# Side-chain replacements in a nanobody against a KilA-N domain

The target was a bacterial protein containing a KilA-N DNA-binding domain. Its binding site combined helices, strands and connecting loops, with both hydrophobic and charged side chains.

Target sequence: MDIQAIQQIIFYVRGQRVILDFHLAELYEVETKILKQAVRRNIERFPDDFMFELTKDEINSLIHNIRSQSVIFNWPSITYTPFAFTEQGVAMLSSVLRSERAIKVNI

Starting nanobody: QVQLVESGGGVVQTGDSLMLSCTVSGHTERYNLTGWFRQTPRKQREFVAAISRTGGITIYGNSVKGRFTVSRDNAKNMVYLRMNSLKPEDTAVYFCAVGDVGGLFNPDPNAYGYWGQGTQVTVSS

Structure prediction before any mutation:
């Protein structure tokens, strides 16, 4: 396993490996807004060790650490604070998005 | 049922380029990633690269970053691995596989669900 390959979209925040909502939205082929709304509708399934919202300080620290390593990273131009998902949170998100899509198709 | 078929392997010289292809067919809607792995006879399968279904996210193993490029053409159901500046150490059987988003946290072969048969790449010194 190549740890550097993982780090291309995985960050460490609060001592946990996380993927951010905009990358997950791309992977699931949904708009980030739709992904976040699905999480909010099912918030009871996302305890703090599954998903948490980044603070502005955490966002600034991530951007600073990327730039200090002389790596150009295209942080999306967004005005919201991202949701961060741990591995358990991603597993739950997959389940939530799958069941909401199944309900929509049946209508 | 997902079927994957690799092609494009062969024998090349050090410094050459080669492009591998993976035809991906069947019920792929559960899988968000297509990955490339490689294996030599005495080592475990090594992660090489992965691409999201849309092509918007690409990930590379450290040993191939800067030399290899993964891409896809969804109209043809094809995923490609362009290998530049090949070295004898790149000699291996190359496999494509599909996996879900969980495979990003663990680019372990066990996180991928369906595999192709593999195609041999041999790089002569």
């Amino acid at each position: 396993m190549d740890i550097q390959a993982i780090q291309q979209i995985i960050f460490y925040v609060r001592g946990q490996r996380v993927i951010l909502d905009f990358h997950l939205a791309e992977l699931y082929e949904v708009e980030t807004k739709i992904l976040k709304q699905a999480v909010r509708r099912n918030i009871e399934r996302f305890p703090d060790d599954f998903m948490f919202e980044l603070t502005k300080d955490e966002i600034n620290s991530l951007i600073h650490n990327i730039r200090s390593q002389s790596v150009i990273f295209n942080w999306p131009s967004i005005t919201y604070t991202p949701f961060a998902f741990t591995e358990q949170g991603v597993a739950m998100l997959s389940s939530v998005l799958r069941s909401e899509r199944a309900i929509k198709v049946n209508i | 049922q997902v079927q994957l078929v690799e092609s494009g392997g062969g024998v090349v010289q050090t410094g050459d380029s080669l492009m591998l292809s993976c035809t991906v067919s069947g019920h792929t809607e559960r899988y968000n990633l297509t990955g490339w792995f490689r294996q030599t006879p005495r080592k475990q399968r090594e992660f090489v690269a992965a691409i999201s279904r849309t092509g918007g996210i690409t990930i590379y193993g450290n040993s191939v970053k800067g030399r290899f490029t993964v891409s896809r053409d969804n109209a043809k159901n094809m995923v490609y691995l362009r290998m530049n500046s090949l070295k004898p150490e790149d000699t291996a059987v190359y496999f494509c596989a599909v996996g879900d988003v969980g495979g990003l946290f663990n680019p372990d072969p066990n996180a991928y669900g369906y595999w192709g048969q593999g195609t041999q790449v041999t790089v002569s010194s």

All structures and binding effects described here were computed, not measured. Residues are numbered sequentially along each chain, without an antibody numbering scheme. Each mutant was made from, and compared with, the best design so far, called the incumbent. Replacements were always in the nanobody, mostly in its binding loops, CDR1 to CDR3.

## 1. Positions 107 and 112

Replacing proline 107 to leucine and tyrosine 112 to tryptophan, both in CDR3, was predicted to boost binding. Neither position touched the target consistently before or after, so the contacts did not explain the gain. This mutant became the incumbent.

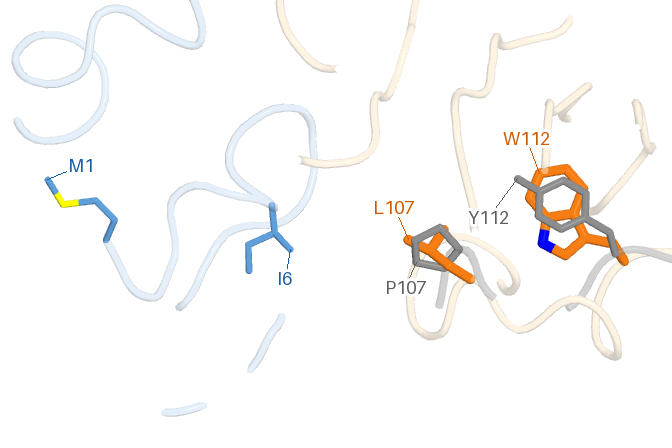
Proline 107 to leucine and tyrosine 112 to tryptophan, with old side chains in gray, new ones in orange, and target Met1 and Ile6 in blue. Throughout, dashed lines are the polar contacts of just the one model drawn; the discussion ignores those that don't recur across predictions.

## 2. Positions 104 and 105

Leucine 104 to phenylalanine with phenylalanine 105 to tyrosine, in CDR3, was predicted to be harmful. Position 104 kept target Ile9 but traded Ile19 for Leu27. The tyrosine added hydrogen bonds to the target backbone at Ile19 and Phe85, yet lost Ile10 and Val18. Hydrogen bonds from binder Asn32 and Tyr60 also disappeared, perhaps offsetting the new ones.

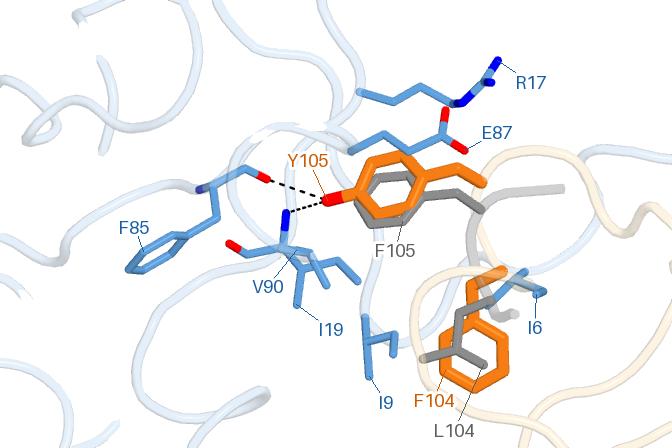
Leucine 104 to phenylalanine and phenylalanine 105 to tyrosine, with target Ile9, Arg17, Ile19 and Phe85.

## 3. Positions 56 and 105

Glycine 56 to asparagine in CDR2, together with phenylalanine 105 to isoleucine, was predicted to diminish binding. Position 56 remained peripheral. The phenylalanine had nestled among target Ile10, Arg17, Val18, Ile19, Thr86, Glu87 and Val90. Isoleucine kept only Ile19 and Val90 of these, and the nanobody docked differently, suggesting that the ring had helped anchor it.

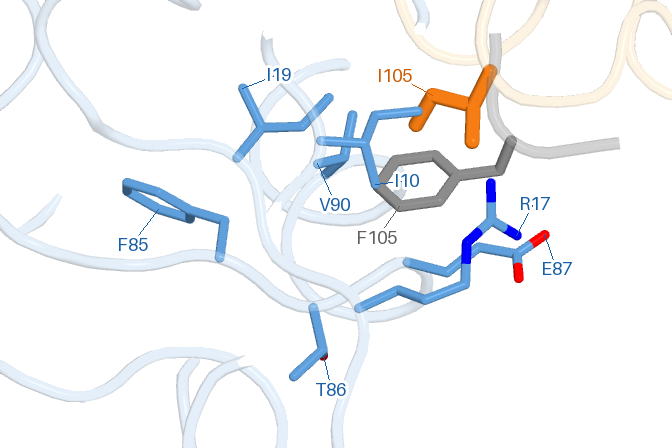
Phenylalanine 105 to isoleucine, with target Ile10, Arg17, Ile19 and Val90.

## 4. Positions 53 and 101

Arginine 53 to lysine in CDR2 and valine 101 to proline in CDR3 were predicted to be harmless, leaving the incumbent in place. Lysine still lay against target Glu29 but lost the salt bridge. Proline kept target Leu27 and Tyr28 while releasing Val90. A new hydrogen bond from binder Asn106 to target Arg17 may have compensated.

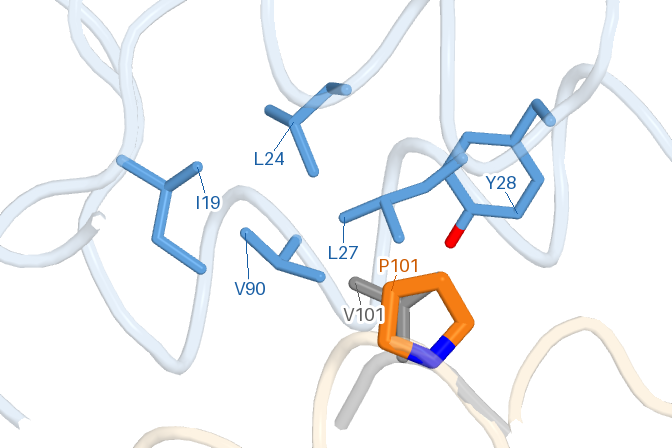
Valine 101 to proline, with target Leu27, Tyr28 and Val90.

## 5. Positions 58 and 105

Threonine 58 to tyrosine in CDR2, paired with phenylalanine 105 to leucine, was predicted to be harmful. Whereas threonine had grazed target Gln8, tyrosine reached Gln4, Ala5 and Gln7 and formed hydrogen bonds. Leucine, however, lost target Val18 and Thr86, and the nanobody shifted. The added contacts may not have repaid a less complete fit at 105.

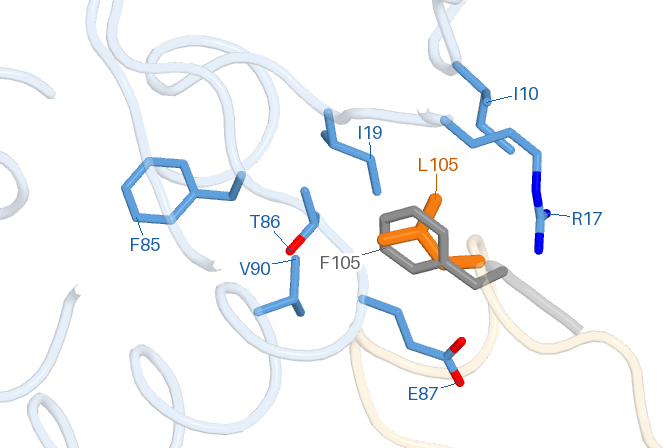
Phenylalanine 105 to leucine, with target Arg17, Ile19, Thr86 and Val90.

## 6. Positions 32 and 102

Asparagine 32 to glutamine in CDR1 and glycine 102 to leucine in CDR3 were predicted to be helpful. Glutamine gave up a hydrogen bond to the backbone of target Leu27 and rested against Leu27 and Tyr28. Glycine had only brushed target Val90, but leucine covered Glu87, Val90 and Ala91, plausibly burying more nonpolar surface. Both replacements entered the new incumbent.

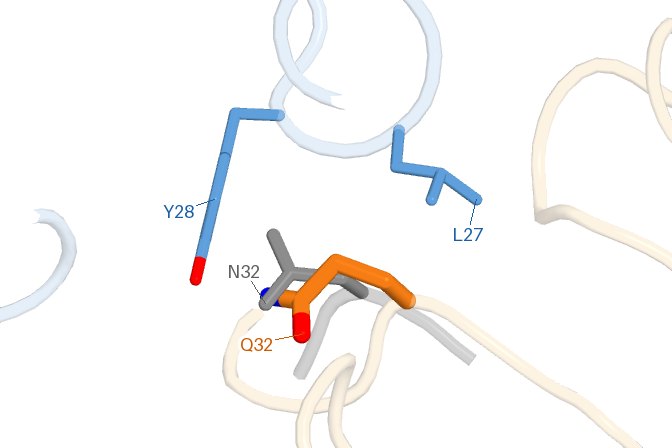
Asparagine 32 to glutamine, with target Leu27 and Tyr28.

## 7. Positions 101 and 105

Valine 101 to glycine plus phenylalanine 105 to leucine was predicted to diminish binding sharply. Without a side chain, position 101 made only glancing contact with target Leu27, Tyr28 and Val90. Leucine lost target Thr86, and the binding orientation shifted. Shrinking both hydrophobic residues probably left the interface poorly filled.

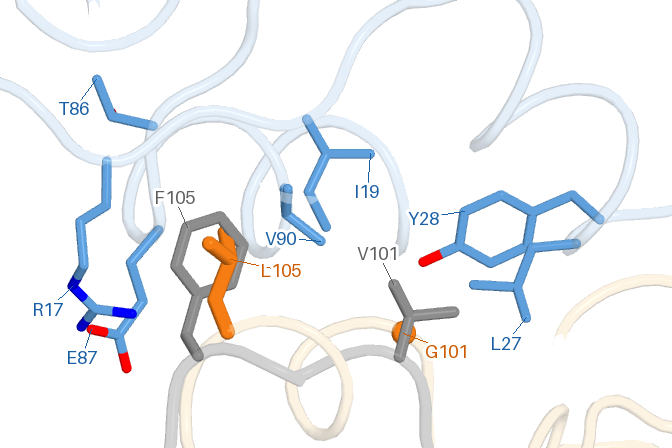
Valine 101 to glycine and phenylalanine 105 to leucine, with target Leu27, Tyr28, Thr86 and Val90.

## 8. Positions 58 and 105

Threonine 58 to tyrosine with phenylalanine 105 to tyrosine was predicted to be harmless but no improvement. Binder Tyr58 reached target Ala5 and Gln7, and the nanobody shifted. Binder Tyr105 retained the phenylalanine's contacts and added hydrogen bonds to the target backbone at Ile19, Phe85 and Thr86. Comparison with mutant 5 suggested that a ring suited 105 better than leucine, although their incumbents differed.

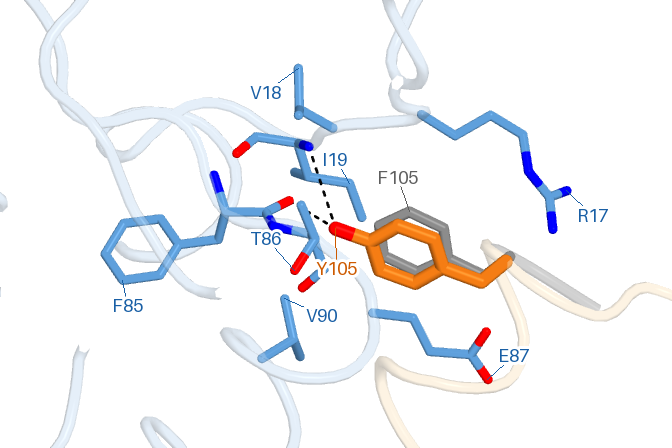
Phenylalanine 105 to tyrosine, with target Ile19, Phe85 and Thr86.

## 9. Positions 100 and 103

Aspartate 100 to threonine and glycine 103 to valine, in CDR3, were predicted to boost binding. Neither position had a lasting target contact in either form. Elsewhere, binder Leu33 gained target Leu27 while binder Ile59 lost target Ile9. Valine may have stiffened the loop, but the contacts gave no clear explanation. This mutant took over as incumbent.

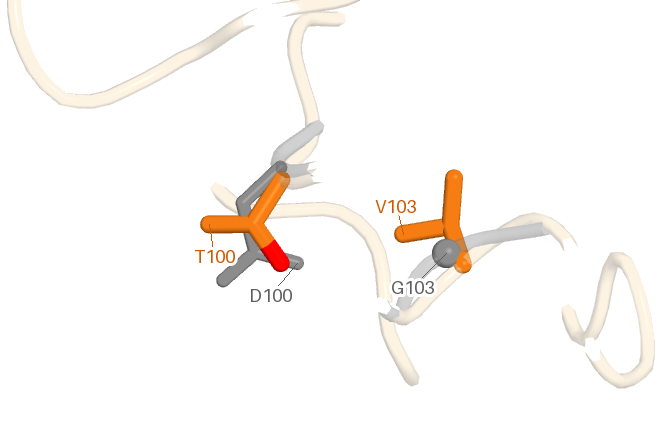
Aspartate 100 to threonine and glycine 103 to valine, with no target residue close enough to draw.

## 10. Positions 56 and 109

Glycine 56 to lysine and, in CDR3, proline 109 to alanine were predicted to leave binding about unchanged. Lysine leaned against target Glu26, which glycine had skimmed, but formed no salt bridge despite the opposite charges. Position 109 stayed clear of the target.

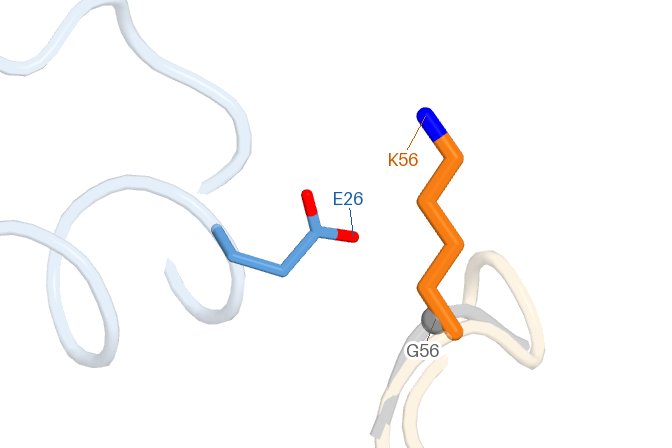
Glycine 56 to lysine, with target Glu26.

## 11. Positions 58 and 106

For threonine 58 to histidine and, in CDR3, asparagine 106 to serine, the predicted effect was neutral. Histidine, like threonine, only grazed target Gln8. Serine kept a faint contact with target Met1 and lost equally faint ones with Ile6 and Arg17. Such marginal contacts apparently mattered little.

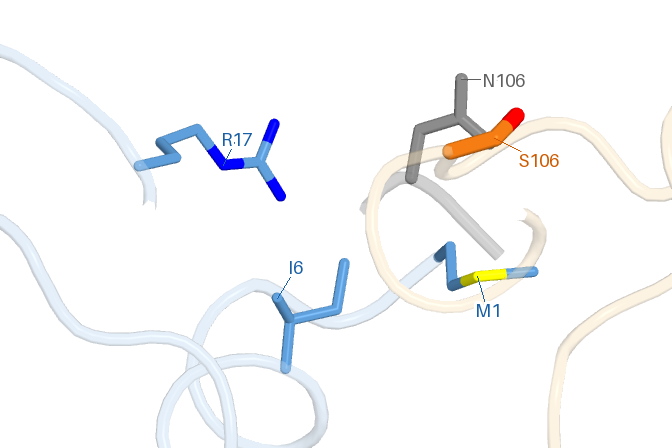
Asparagine 106 to serine, with target Met1, Ile6 and Arg17.

## 12. Positions 59 and 105

Isoleucine 59 to threonine in CDR2, with phenylalanine 105 to alanine, was predicted to be very harmful. The nanobody adopted another orientation, moving position 59 from target Ala5 to Ile3. Alanine touched only target Ile10 and Arg17, and its backbone hydrogen bond to Arg17 was gone. Losing the ring was the likely cause, though the threonine may have contributed.

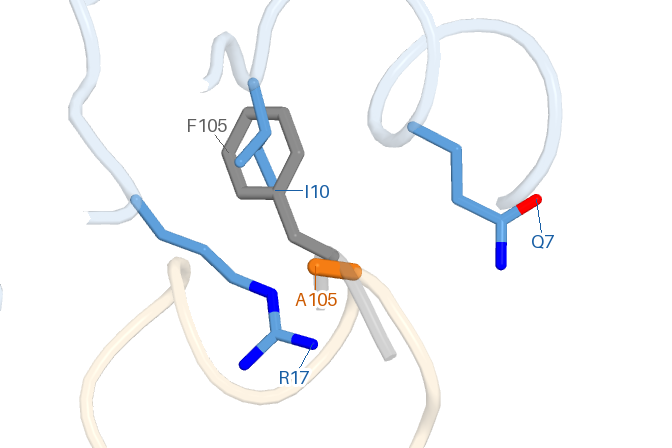
Phenylalanine 105 to alanine, with the old binder laid onto the new pose, beside target Gln7, Ile10 and Arg17.

## 13. Positions 54 and 101

Threonine 54 to lysine in CDR2 and valine 101 to tryptophan were predicted to be harmless, without displacing the incumbent. Position 54 lost its hydrogen bond to target Glu26, but binder Ser52 supplied one. Tryptophan hydrogen-bonded to target Tyr28 and Ser94 and covered Glu87, Val90 and Ala91. Binder Leu102 lost target Val90 and Ala91, so the larger ring seemed mainly to take over its neighbor's job.

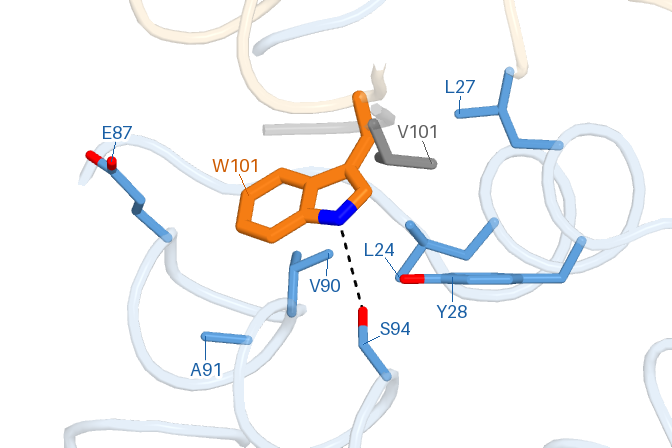
Valine 101 to tryptophan, with target Tyr28, Val90, Ala91 and Ser94.

## 14. Positions 33 and 107

Leucine 33 to tryptophan in CDR1, alongside leucine 107 to arginine, was predicted to diminish binding. Tryptophan kept target Leu27 and added Ile9. Binder Leu107 had by now settled against target Ala5 and Ile6, and arginine lost both. A charged side chain probably suited that nonpolar patch poorly, although crowding by tryptophan remained possible.

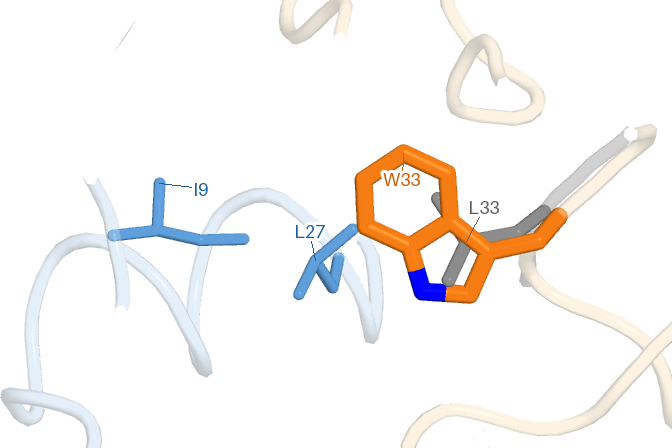
Leucine 33 to tryptophan, with target Ile9 and Leu27.

## 15. Positions 32 and 111

Glutamine 32 to asparagine and, in CDR3, alanine 111 to serine were predicted to make little difference. Asparagine exchanged packing against target Leu27 and Tyr28 for its original hydrogen bond to the Leu27 backbone. Position 111 made no stable contact. This reversal suggested that binder Leu102 had provided most of the gain in mutant 6.

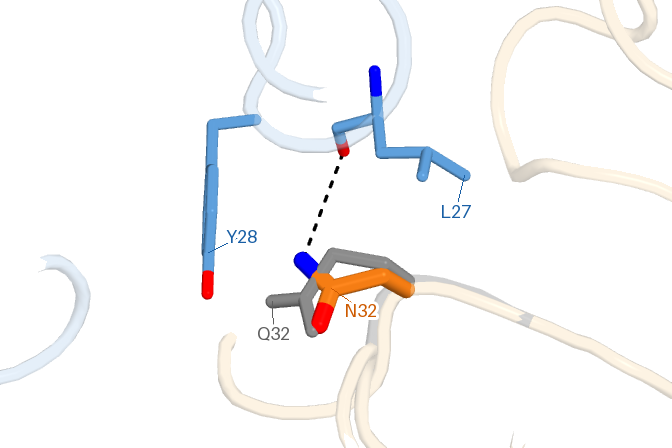
Glutamine 32 to asparagine, with target Leu27 and Tyr28.

## 16. Positions 105 and 107

Phenylalanine 105 to isoleucine combined with leucine 107 to lysine was predicted to be harmful. Isoleucine kept most of the ring's partners and gained target Val18, but lost Val90. Lysine left target Ala5 and Ile6 and merely brushed Arg17. Both replacements resembled earlier unfavorable ones, and either could have been responsible.

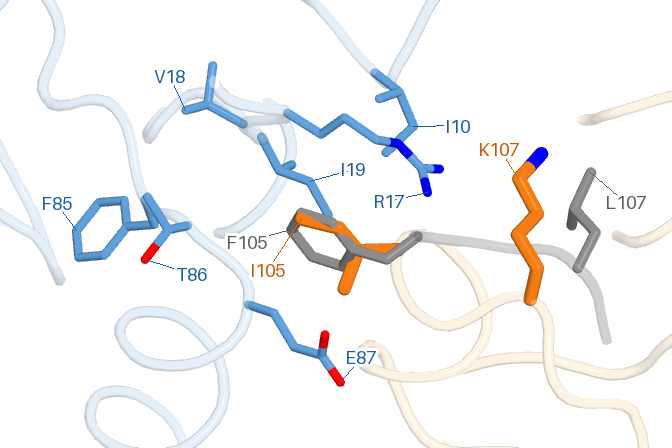
Phenylalanine 105 to isoleucine and leucine 107 to lysine, with target Ile10, Arg17, Val18 and Ile19.

## 17. Positions 32 and 59

Glutamine 32 to tyrosine and isoleucine 59 to valine were predicted to be harmless, and the incumbent stayed. Tyrosine kept target Tyr28, lost Leu27 and hydrogen-bonded to target Arg101. The shorter valine left target Ala5 and only skimmed Ile6. Binder Leu104 picked up target Leu27, perhaps balancing the losses.

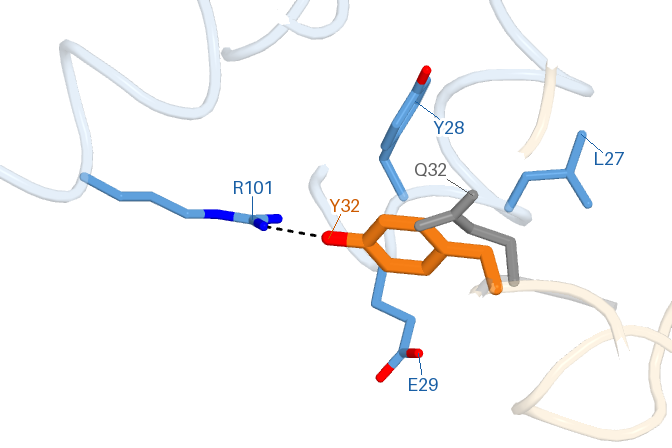
Glutamine 32 to tyrosine, with target Leu27, Tyr28 and Arg101.

## 18. Positions 53 and 101

Arginine 53 to asparagine with valine 101 to glycine was predicted to diminish binding. Asparagine lost the salt bridge and nearly all contact with target Glu29. Glycine lost target Leu27 and Val90 and scarcely reached Tyr28. Since mutant 4 had tolerated losing the salt bridge, the missing side chain at 101 seemed the likelier cause.

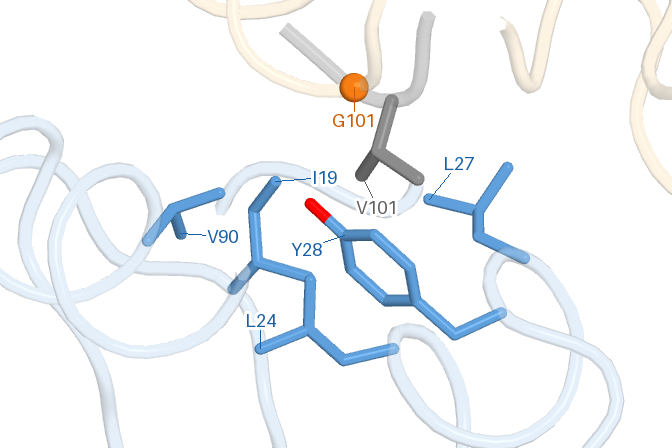
Valine 101 to glycine, with target Leu27, Tyr28 and Val90.

## The final design and the target's preferences

The best design overall was mutant 9, carrying Gln32, Thr100, Leu102, Val103, Leu107 and Trp112. It was predicted to bind far better than the starting nanobody, and its interface was modelled with confidence.

Final nanobody: QVQLVESGGGVVQTGDSLMLSCTVSGHTERYQLTGWFRQTPRKQREFVAAISRTGGITIYGNSVKGRFTVSRDNAKNMVYLRMNSLKPEDTAVYFCAVGTVLVLFNLDPNAWGYWGQGTQVTVSS

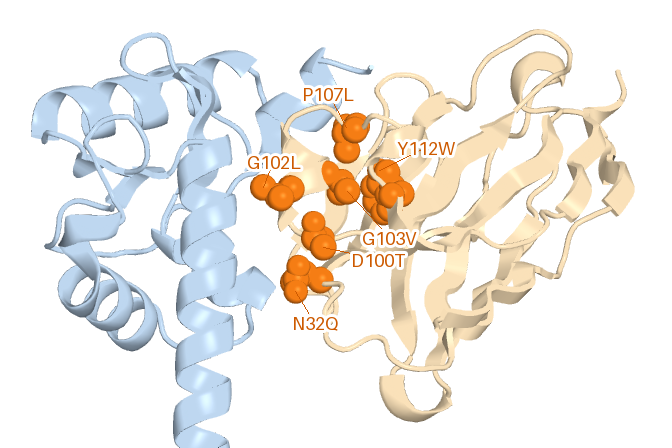
The final complex, with the target in pale blue, the binder in pale orange, and side chains that differ from the start as orange spheres.

The predictions favored a largely hydrophobic CDR3 built around an aromatic ring at binder position 105, set among target Ile10, Arg17, Ile19, Thr86, Glu87 and Val90. Phenylalanine served there, and tyrosine was tolerated in one pairing. Position 101 appeared to need a side chain against target Leu27, Tyr28 and Val90, with valine, proline and tryptophan all accepted. The favored design also placed leucines at 102 against target Val90 and Ala91, at 104 against Ile9 and Ile19, and at 107 against Ala5 and Ile6.

In CDR2, binder Ile57, which was never varied, lay against target Ile9, His23, Glu26 and Leu27. Binder Arg53 and Thr54 made polar contacts with target Glu29 and Glu26 respectively, though each could give way to lysine. Binder positions 32, 56 and 58 also tolerated variety.

The predictions argued against aliphatic residues at 105, glycine at 101 and positive charge at 107, although each was tested only alongside another replacement. Overall, they favored keeping the hydrophobic patches covered, while extra hydrogen bonds did not reliably help.